The starting design is a 121-residue nanobody (VHH) set against a mostly helical face of a heme-binding protein from Acinetobacter.

Target sequence: MNNIDISNFIIQAKALVKNFDVGLCITILNASGNKEFFISLGEIRPCSIDMSEKKAKTAYNFMGDNHQIYNLLKGLGDMPLISSEYCFIAGGKYLSDQFGNKKFLGVSSSDPSKDLEIAKIIANDLMSGGGK

Starting design: QVQLQESGGGLVQPGSSLRLSCAASGFYFEYARFAWVRQAPGKGPEWVSSIFTNGKNTWYATSVKGRFSISRDNPSKTLYLQMNSLRPEDSAVYYCARLGFFSSPFDKGYRGQGTQVTVSS

Backbone model:
């Protein structure tokens, strides 16, 4: 089911904040690219809010994970796609559940080096029925 | 399908030890966080212990701290609960549960069938 249980989401997000020792922003967009959920926990920089949204929007518009899109564009010599609307830094992910429902995730934390791992944890939780 | 299968329960005397195992499949084990939850007859479920993805960050209910040890082996996709100095009040059905952003730890789809632990003189 695509509905987010807010209480459980807050518990899991607090666990990530504690275990990674970071402030954390998480944005989830639905299949139409509209914001379904946002949370900000802990001490964050103001840019982290914007970055979590841009990472999710980038994953939506390019239908893929941000770091993979970045590597593709770099390989084609298309780095001029830098824009105020997009963020190709790791932490944006394209998600599909076992029923083919799409969501788009953006993770921005106070330590950007942890954003990809955090994003993978969240993405794996949606795949609970999508395991092979 | 997410599948979790507990084993290692039994009938033991007070002060004994048991090691519970939980085999997991159907998801990327290395990105999952887990808990052990127990339920005695006529009682609600009780959280026992949790473990983070790295296997180092662990948490315990006050009633079991110092006696129980949670661990995981990511290559074998197996979660463990070492239970030492068992007491009659530890008697319960023990479940391994997968924690997650999109699930409840008490949802039957995110825990196994359970293994019975009975501590009796």
């Amino acid at each position: 089911m695509n509905n987010i249980d807010i209480s459980n989401f807050i518990i899991q997000a607090k666990a990530l904040v504690k275990n990674f020792d970071v402030g954390l922003c998480i944005t989830i967009l639905n299949a139409s690219g509209n914001k379904e959920f946002f949370i900000s926990l802990g001490e964050i920089r103001p840019c982290s809010i914007d970055m979590s949204e841009k990472k999710a929007k980038t994953a939506y518009n390019f239908m893929g994970d941000n770091h993979q899109i970045y590597n593709l564009l770099k390989g084609l010599g298309d780095m001029p796609l830098i824009s105020s609307e997009y963020c190709f830094i790791a932490g944006g992910k394209y998600l599909s559940d076992q029923f083919g429902n799409k969501k788009f995730l953006g993770v921005s934390s106070s330590d950007p080096s942890k954003d990809l791992e955090i994003a993978k944890i969240i993405a794996n939780d949606l795949m609970s029925g999508g395991g092979k | 399908q997410v599948q979790l299968q507990e084993s290692g329960g039994g009938l033991v005397q007070p002060g004994s030890s048991l090691r519970l195992s939980c085999a997991a499949s159907g998801f990327y084990f290395e990105y999952a966080r887990f808990a052990w939850v127990r339920q005695a007859p006529g009682k609600g479920p009780e959280w026992v212990s949790s473990i983070f993805t790295n296997g180092k960050n662990t948490w315990y209910a006050t009633s079991v701290k110092g006696r129980f040890s949670i661990s995981r082996d990511n290559p074998s996709k197996t979660l463990y609960l070492q239970m030492n100095s068992l007491r009659p009040e530890d008697s319960a059905v023990y479940y391994c549960a997968r924690l997650g952003f999109f699930s409840s730890p008490f949802d039957k789809g995110y825990r196994g069938q359970g293994t019975q632990v009975t501590v009796s003189s």

All structures and outcomes here are computed, not measured, and real binding may differ. Numbering is sequential along each chain, with no antibody scheme.

In the binder's CDR3, F101 and F102 lie in a hydrophobic patch that includes target F9, L16, I122 and L126, and the loop's backbone hydrogen-bonds to target N8. Binder R33 and R98 form salt bridges with target D125. CDR1 covers target K120, I121 and N124, while CDR2 sits around target N19.

## Mutant 1: G26I

G26I, in CDR1, is a large predicted loss against the starting design. The glycine only grazes target M127, S128 and G131, and with isoleucine the binder can no longer be placed reliably. A branched side chain may not fit so near the target's tail, or the loop may need glycine's backbone freedom. The starting design remains the current lead.

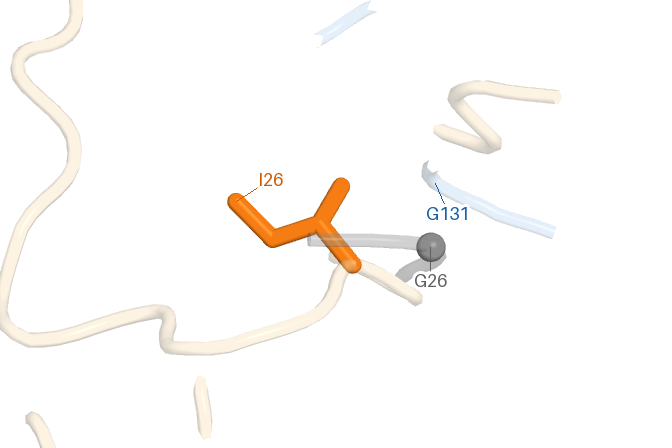
G26I near target G131, with the old side chain in gray, the new one in orange and target residues in blue. Each close-up shows one of several predicted models, with close polar atoms joined by dashes; a bond that most other predictions lack is treated as absent in the text.

## Mutant 2: G100T

G100T, in CDR3, gives a far better predicted binder and becomes the current lead. Threonine keeps the glycine's backbone hydrogen bond to target N8 and adds contact with target D125. It probably fills a gap beside that aspartate, and its branched side chain may also steady the loop.

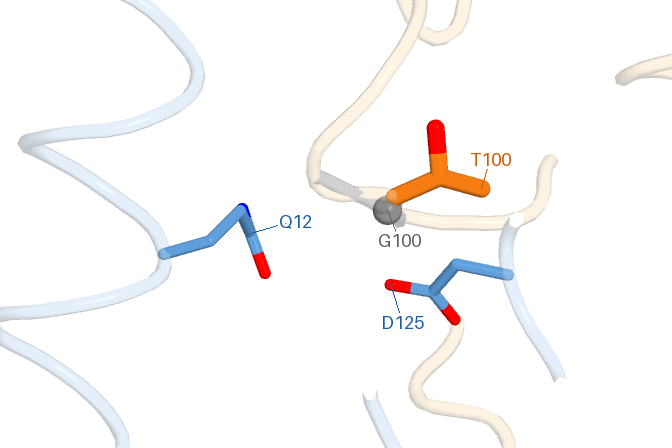
G100T with target Q12 and D125.

## Mutant 3: S103L

S103L comes out behind in the prediction and is dropped. Serine and leucine make the same backbone hydrogen bond from CDR3 to target N8, so the contacts do not explain the loss. One possibility is that leucine adds hydrophobic surface with nothing to bury it against.

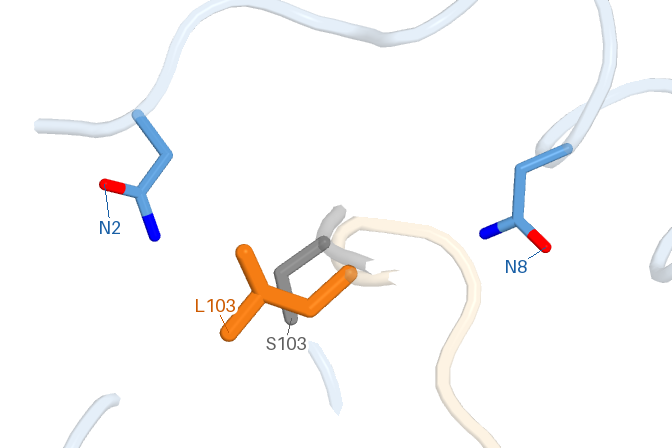
S103L with target N2 and N8.

## Mutant 4: N57L

N57L, in CDR2, is level with the current lead by the score. Asparagine rests against target N19, and leucine extends this to target K18, while binder F52 and W59 pick up target A15. The wider contact brings no predicted benefit, and N57 stays.

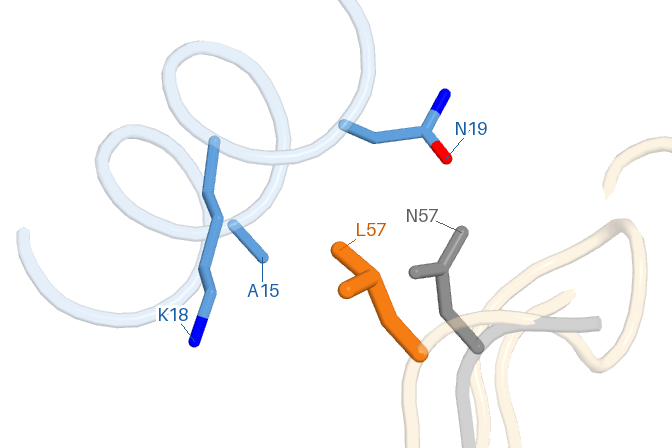
N57L beside target A15, K18 and N19.

## Mutant 5: F52M

F52M is computed to be unfavorable. This CDR2 phenylalanine lies against target L16, N19 and F20; methionine keeps the first two but trades F20 for A15. Binder F101 also gains a backbone hydrogen bond to target N8. A flexible chain is probably a poor replacement for contact between two aromatic rings, and the current lead keeps F52.

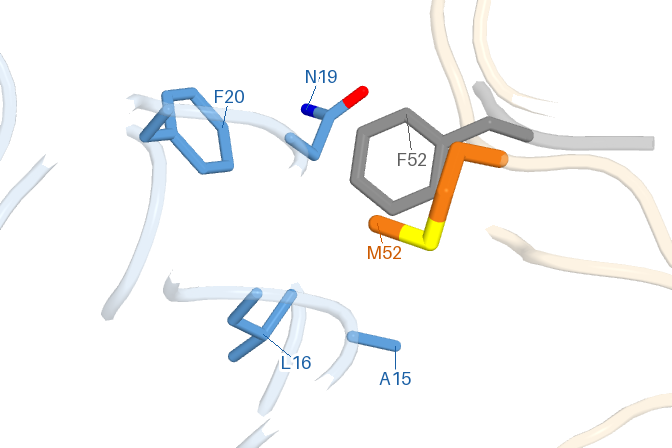
F52M with target A15, L16, N19 and F20.

## Mutant 6: R33Y

R33Y, in CDR1, is far inferior by the score and is set aside. Arginine forms a salt bridge with target D125, hydrogen-bonds to Q12 and leans on I121, whereas the tyrosine mutant has no dependable placement. Losing the positive charge beside the aspartate is a likely cause, though the rigid ring may also fit badly.

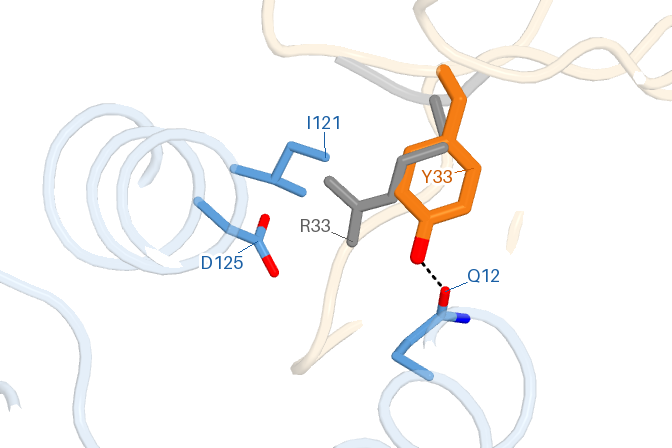
R33Y with target Q12, I121 and D125.

## Mutant 7: F102Y

F102Y makes a poorer predicted binder and is not kept. The CDR3 phenylalanine touches target M1, I122, D125 and L126. Tyrosine retains only L126 of these and meets target N2, I4 and F9, while binder F101 gains contact with target D125. The added hydroxyl may be costly to bury in this largely nonpolar patch, causing the ring to shift.

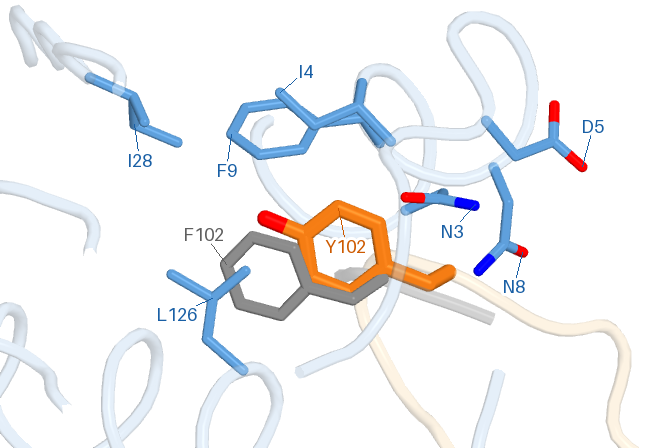
F102Y among target residues including I4, F9, I28 and L126.

## Mutant 8: F101L

F101L is a predicted gain and joins G100T in the current lead. Leucine meets the same target residues as phenylalanine (F9, Q12, A13, L16 and I122) and keeps the backbone hydrogen bond to target D125. Nearby, target Q12 gains contact with binder L99 and loses its hydrogen bond to binder R33. The contacts give no clear reason for the gain, but the smaller aliphatic side chain may settle between the helices with less strain.

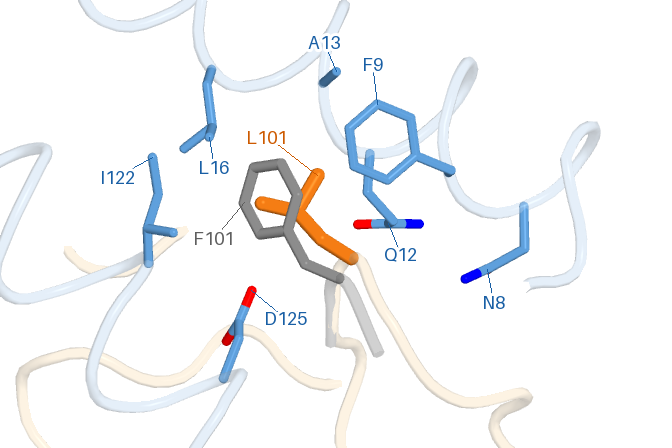
F101L among target residues including F9, Q12, A13, L16 and I122.

## Mutant 9: S104P

S104P leaves the prediction about where it was, so serine stays. This CDR3 residue has no persistent contact with the target, and proline only brushes target D5 and N8. Binder R98 gains a salt bridge with target D125, while binder L99 and L101 lose contact with target Q12 and L16, respectively. These shifts may offset one another.

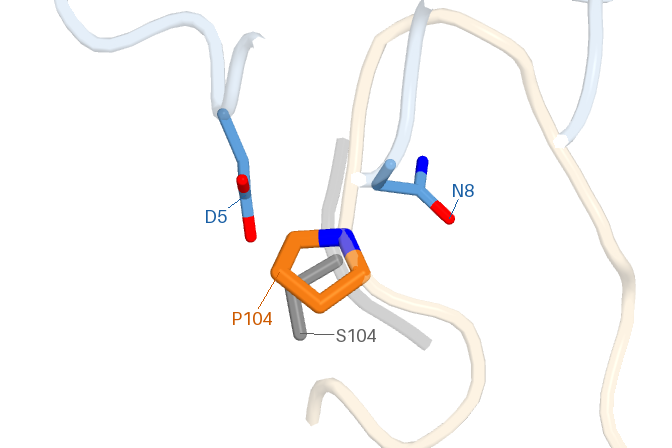
S104P near target D5 and N8.

## Mutant 10: A32Y

With A32Y, the design falls far behind in the prediction, and alanine is retained. The small CDR1 side chain makes only glancing contact with target N124, and with tyrosine no convincing complex emerges. There is probably too little room for a ring here, and forcing one in could disturb the neighboring binder residues Y31 and R33.

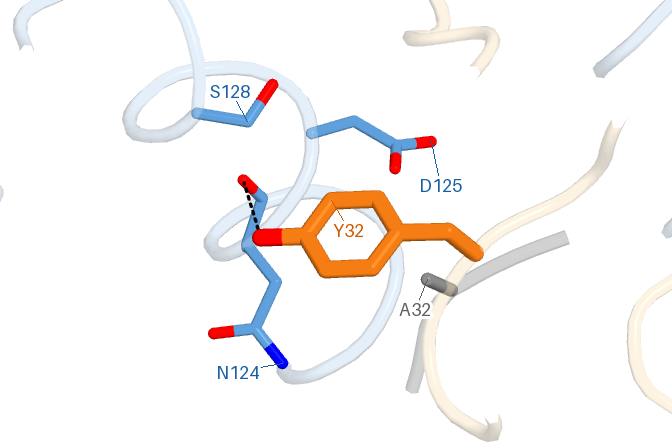
A32Y with target N124, D125 and S128.

## Mutant 11: Y28D

Y28D, in CDR1, is computed to be neutral and is not carried forward. Aspartate keeps the backbone hydrogen bond to target N124, but gives up tyrosine's packing there and its hydrogen bond to the backbone of target G131. Binder framework residue V2 gains contact with target G129 and G130. The ring appears dispensable, perhaps because the target's glycine-rich tail can rearrange.

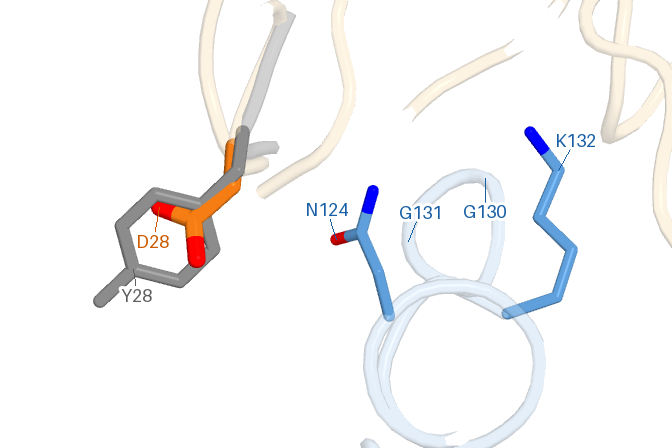
Y28D with target N124, G130, G131 and K132.

## Mutant 12: L101W

L101W yields a much poorer predicted binder, so L101 stays. Leucine sits among target F9, Q12, A13, L16 and I122, while tryptophan leaves the binder's position uncertain. Taken with leucine's advantage over phenylalanine, this suggests a pocket of limited size that accepts a single ring but not an indole.

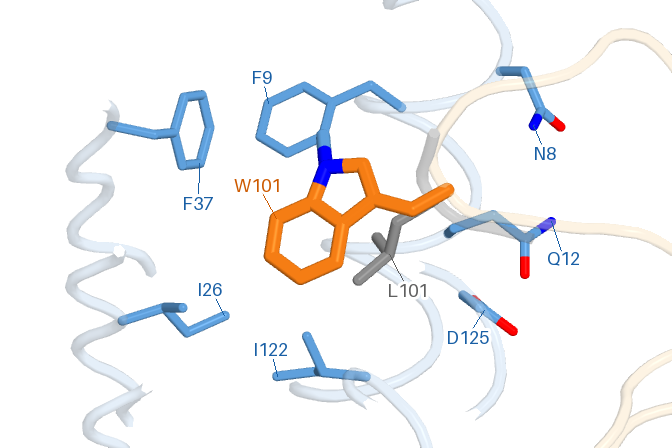
L101W among target residues including F9, Q12, I26, F37 and I122.

## Mutant 13: F102L

F102L comes out even with the current lead in the prediction, and F102 is kept. Phenylalanine reaches target M1, F9, I28, I122, D125 and L126, and leucine just I4 and L126. Binder L101 gains a backbone hydrogen bond to target N8 and contact with D125, but loses L16, and binder L99 loses target Q12. Since leucine is tolerated and tyrosine is unfavorable, nonpolar character may matter more here than an aromatic ring.

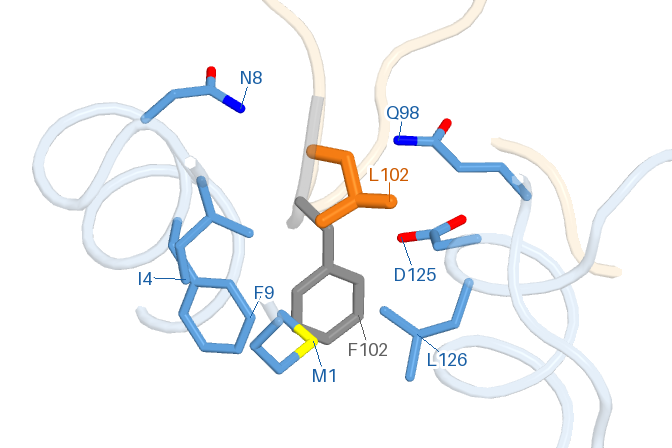
F102L among target residues including M1, I4, F9, D125 and L126.

## Mutant 14: R33Y

R33Y, now made alongside T100 and L101, is again a large predicted loss and is rejected. In this background arginine lacks the hydrogen bond to target Q12 but still touches I121 and pairs with D125. Tyrosine once more gives no trustworthy arrangement, which suggests that the Q12 bond is not the main reason arginine matters.

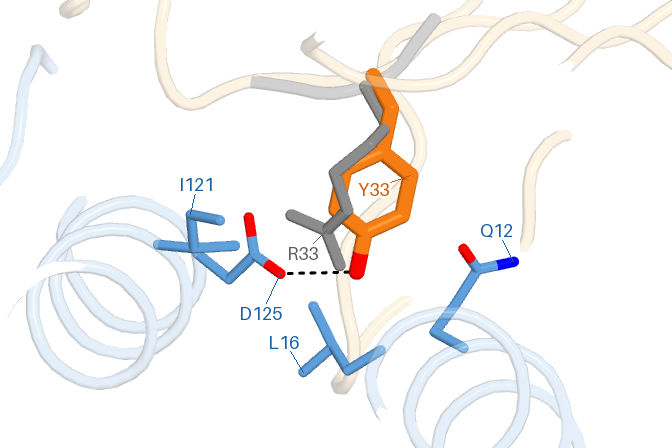
R33Y with target Q12, L16, I121 and D125.

## Mutant 15: R33K

R33K is computed to be strongly unfavorable, and arginine remains. Lysine preserves the positive charge, yet the binder finds no well-defined position on the target, so charge alone seems insufficient. Arginine's longer reach and flat guanidinium group may be needed to pair with target D125 while lying against I121.

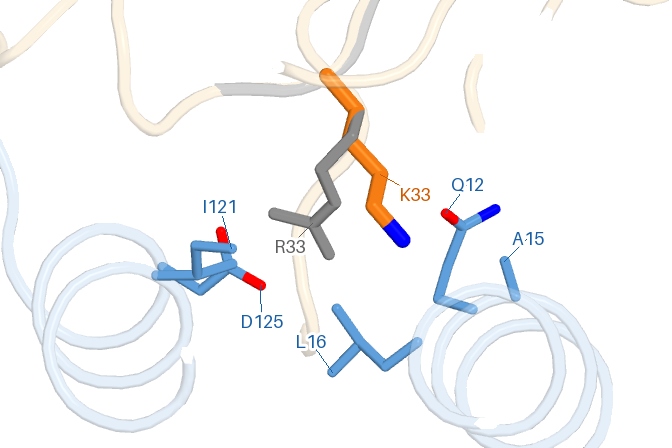
R33K laid onto the earlier design's pose, with target Q12, A15, L16, I121 and D125.

## Mutant 16: N57P

N57P is neither a predicted gain nor a loss, and is not adopted. Asparagine's hydrogen bond and packing with target N19 give way to a faint touch from proline, and binder W59 loses its contact with N19 too. As leucine is also neutral here, this side chain seems to contribute little.

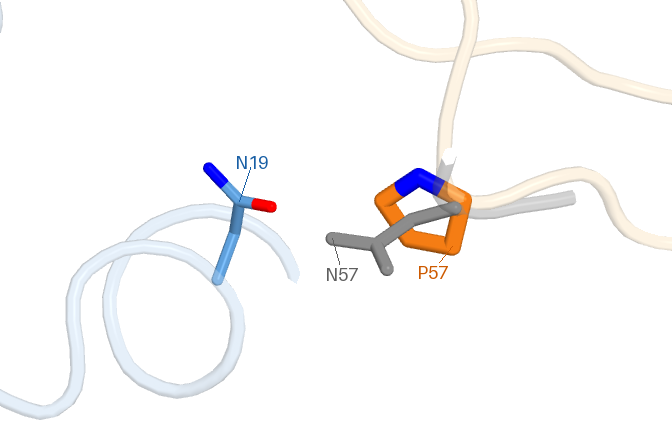
N57P beside target N19.

## Mutant 17: T100V

T100V matches the current lead by the score, and threonine is retained. Valine has nearly the same shape, with a methyl in place of the hydroxyl, and keeps both the backbone hydrogen bond to target N8 and the contact with D125. Binder Y110 gains a hydrogen bond to target Q98, while binder F102 loses contact with target D125. Threonine's advantage over glycine therefore probably comes from its small branched shape.

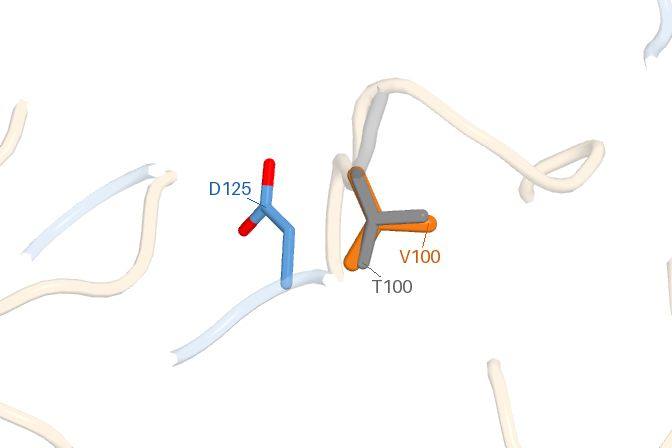
T100V beside target D125.

## Mutant 18: Y31Q

Y31Q, in CDR1, is inferior by the score and is left out. Glutamine touches target K120, I121 and N124 just as tyrosine does, although binder W59 loses contact with target N19. The local contacts do not account for the difference; a broad ring may simply cover I121 and the aliphatic part of K120 better than a flexible amide can.

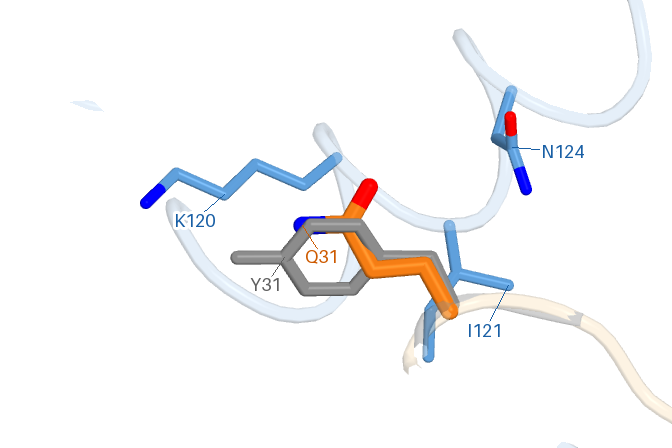
Y31Q with target K120, I121 and N124.

## The final design and what the target favors

The best design of the series carries G100T and F101L. It is a far better predicted binder than the starting design, and its interface is modelled with moderate confidence.

Final sequence: QVQLQESGGGLVQPGSSLRLSCAASGFYFEYARFAWVRQAPGKGPEWVSSIFTNGKNTWYATSVKGRFSISRDNPSKTLYLQMNSLRPEDSAVYYCARLTLFSSPFDKGYRGQGTQVTVSS

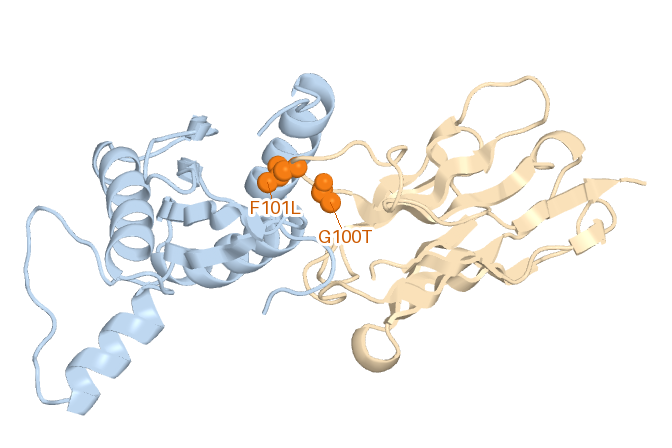
The whole final complex, with the target in pale blue, the binder in pale orange and the side chains of T100 and L101 as orange spheres.

The predictions favor a binder whose CDR3 fills the hydrophobic patch around target F9, L16, I122 and L126 without overfilling it, with backbone hydrogen bonds to target N8 and D125. That means a small branched residue, threonine or valine, at binder position 100, leucine in preference to phenylalanine at 101, and nonpolar phenylalanine or leucine at 102. They also favor arginine at binder position 33 to pair with target D125, tyrosine at 31 over target I121, and phenylalanine at 52 against target F20.

Binder positions 28, 57 and 104 tolerate the substitutions tried, without predicted benefit. The largest predicted penalties come from adding bulk at binder G26 or A32, placing tryptophan at 101, or replacing R33, even with lysine. Tyrosine at 102, leucine at 103, glutamine at 31 and methionine at 52 cost less, but the predictions favor avoiding them as well.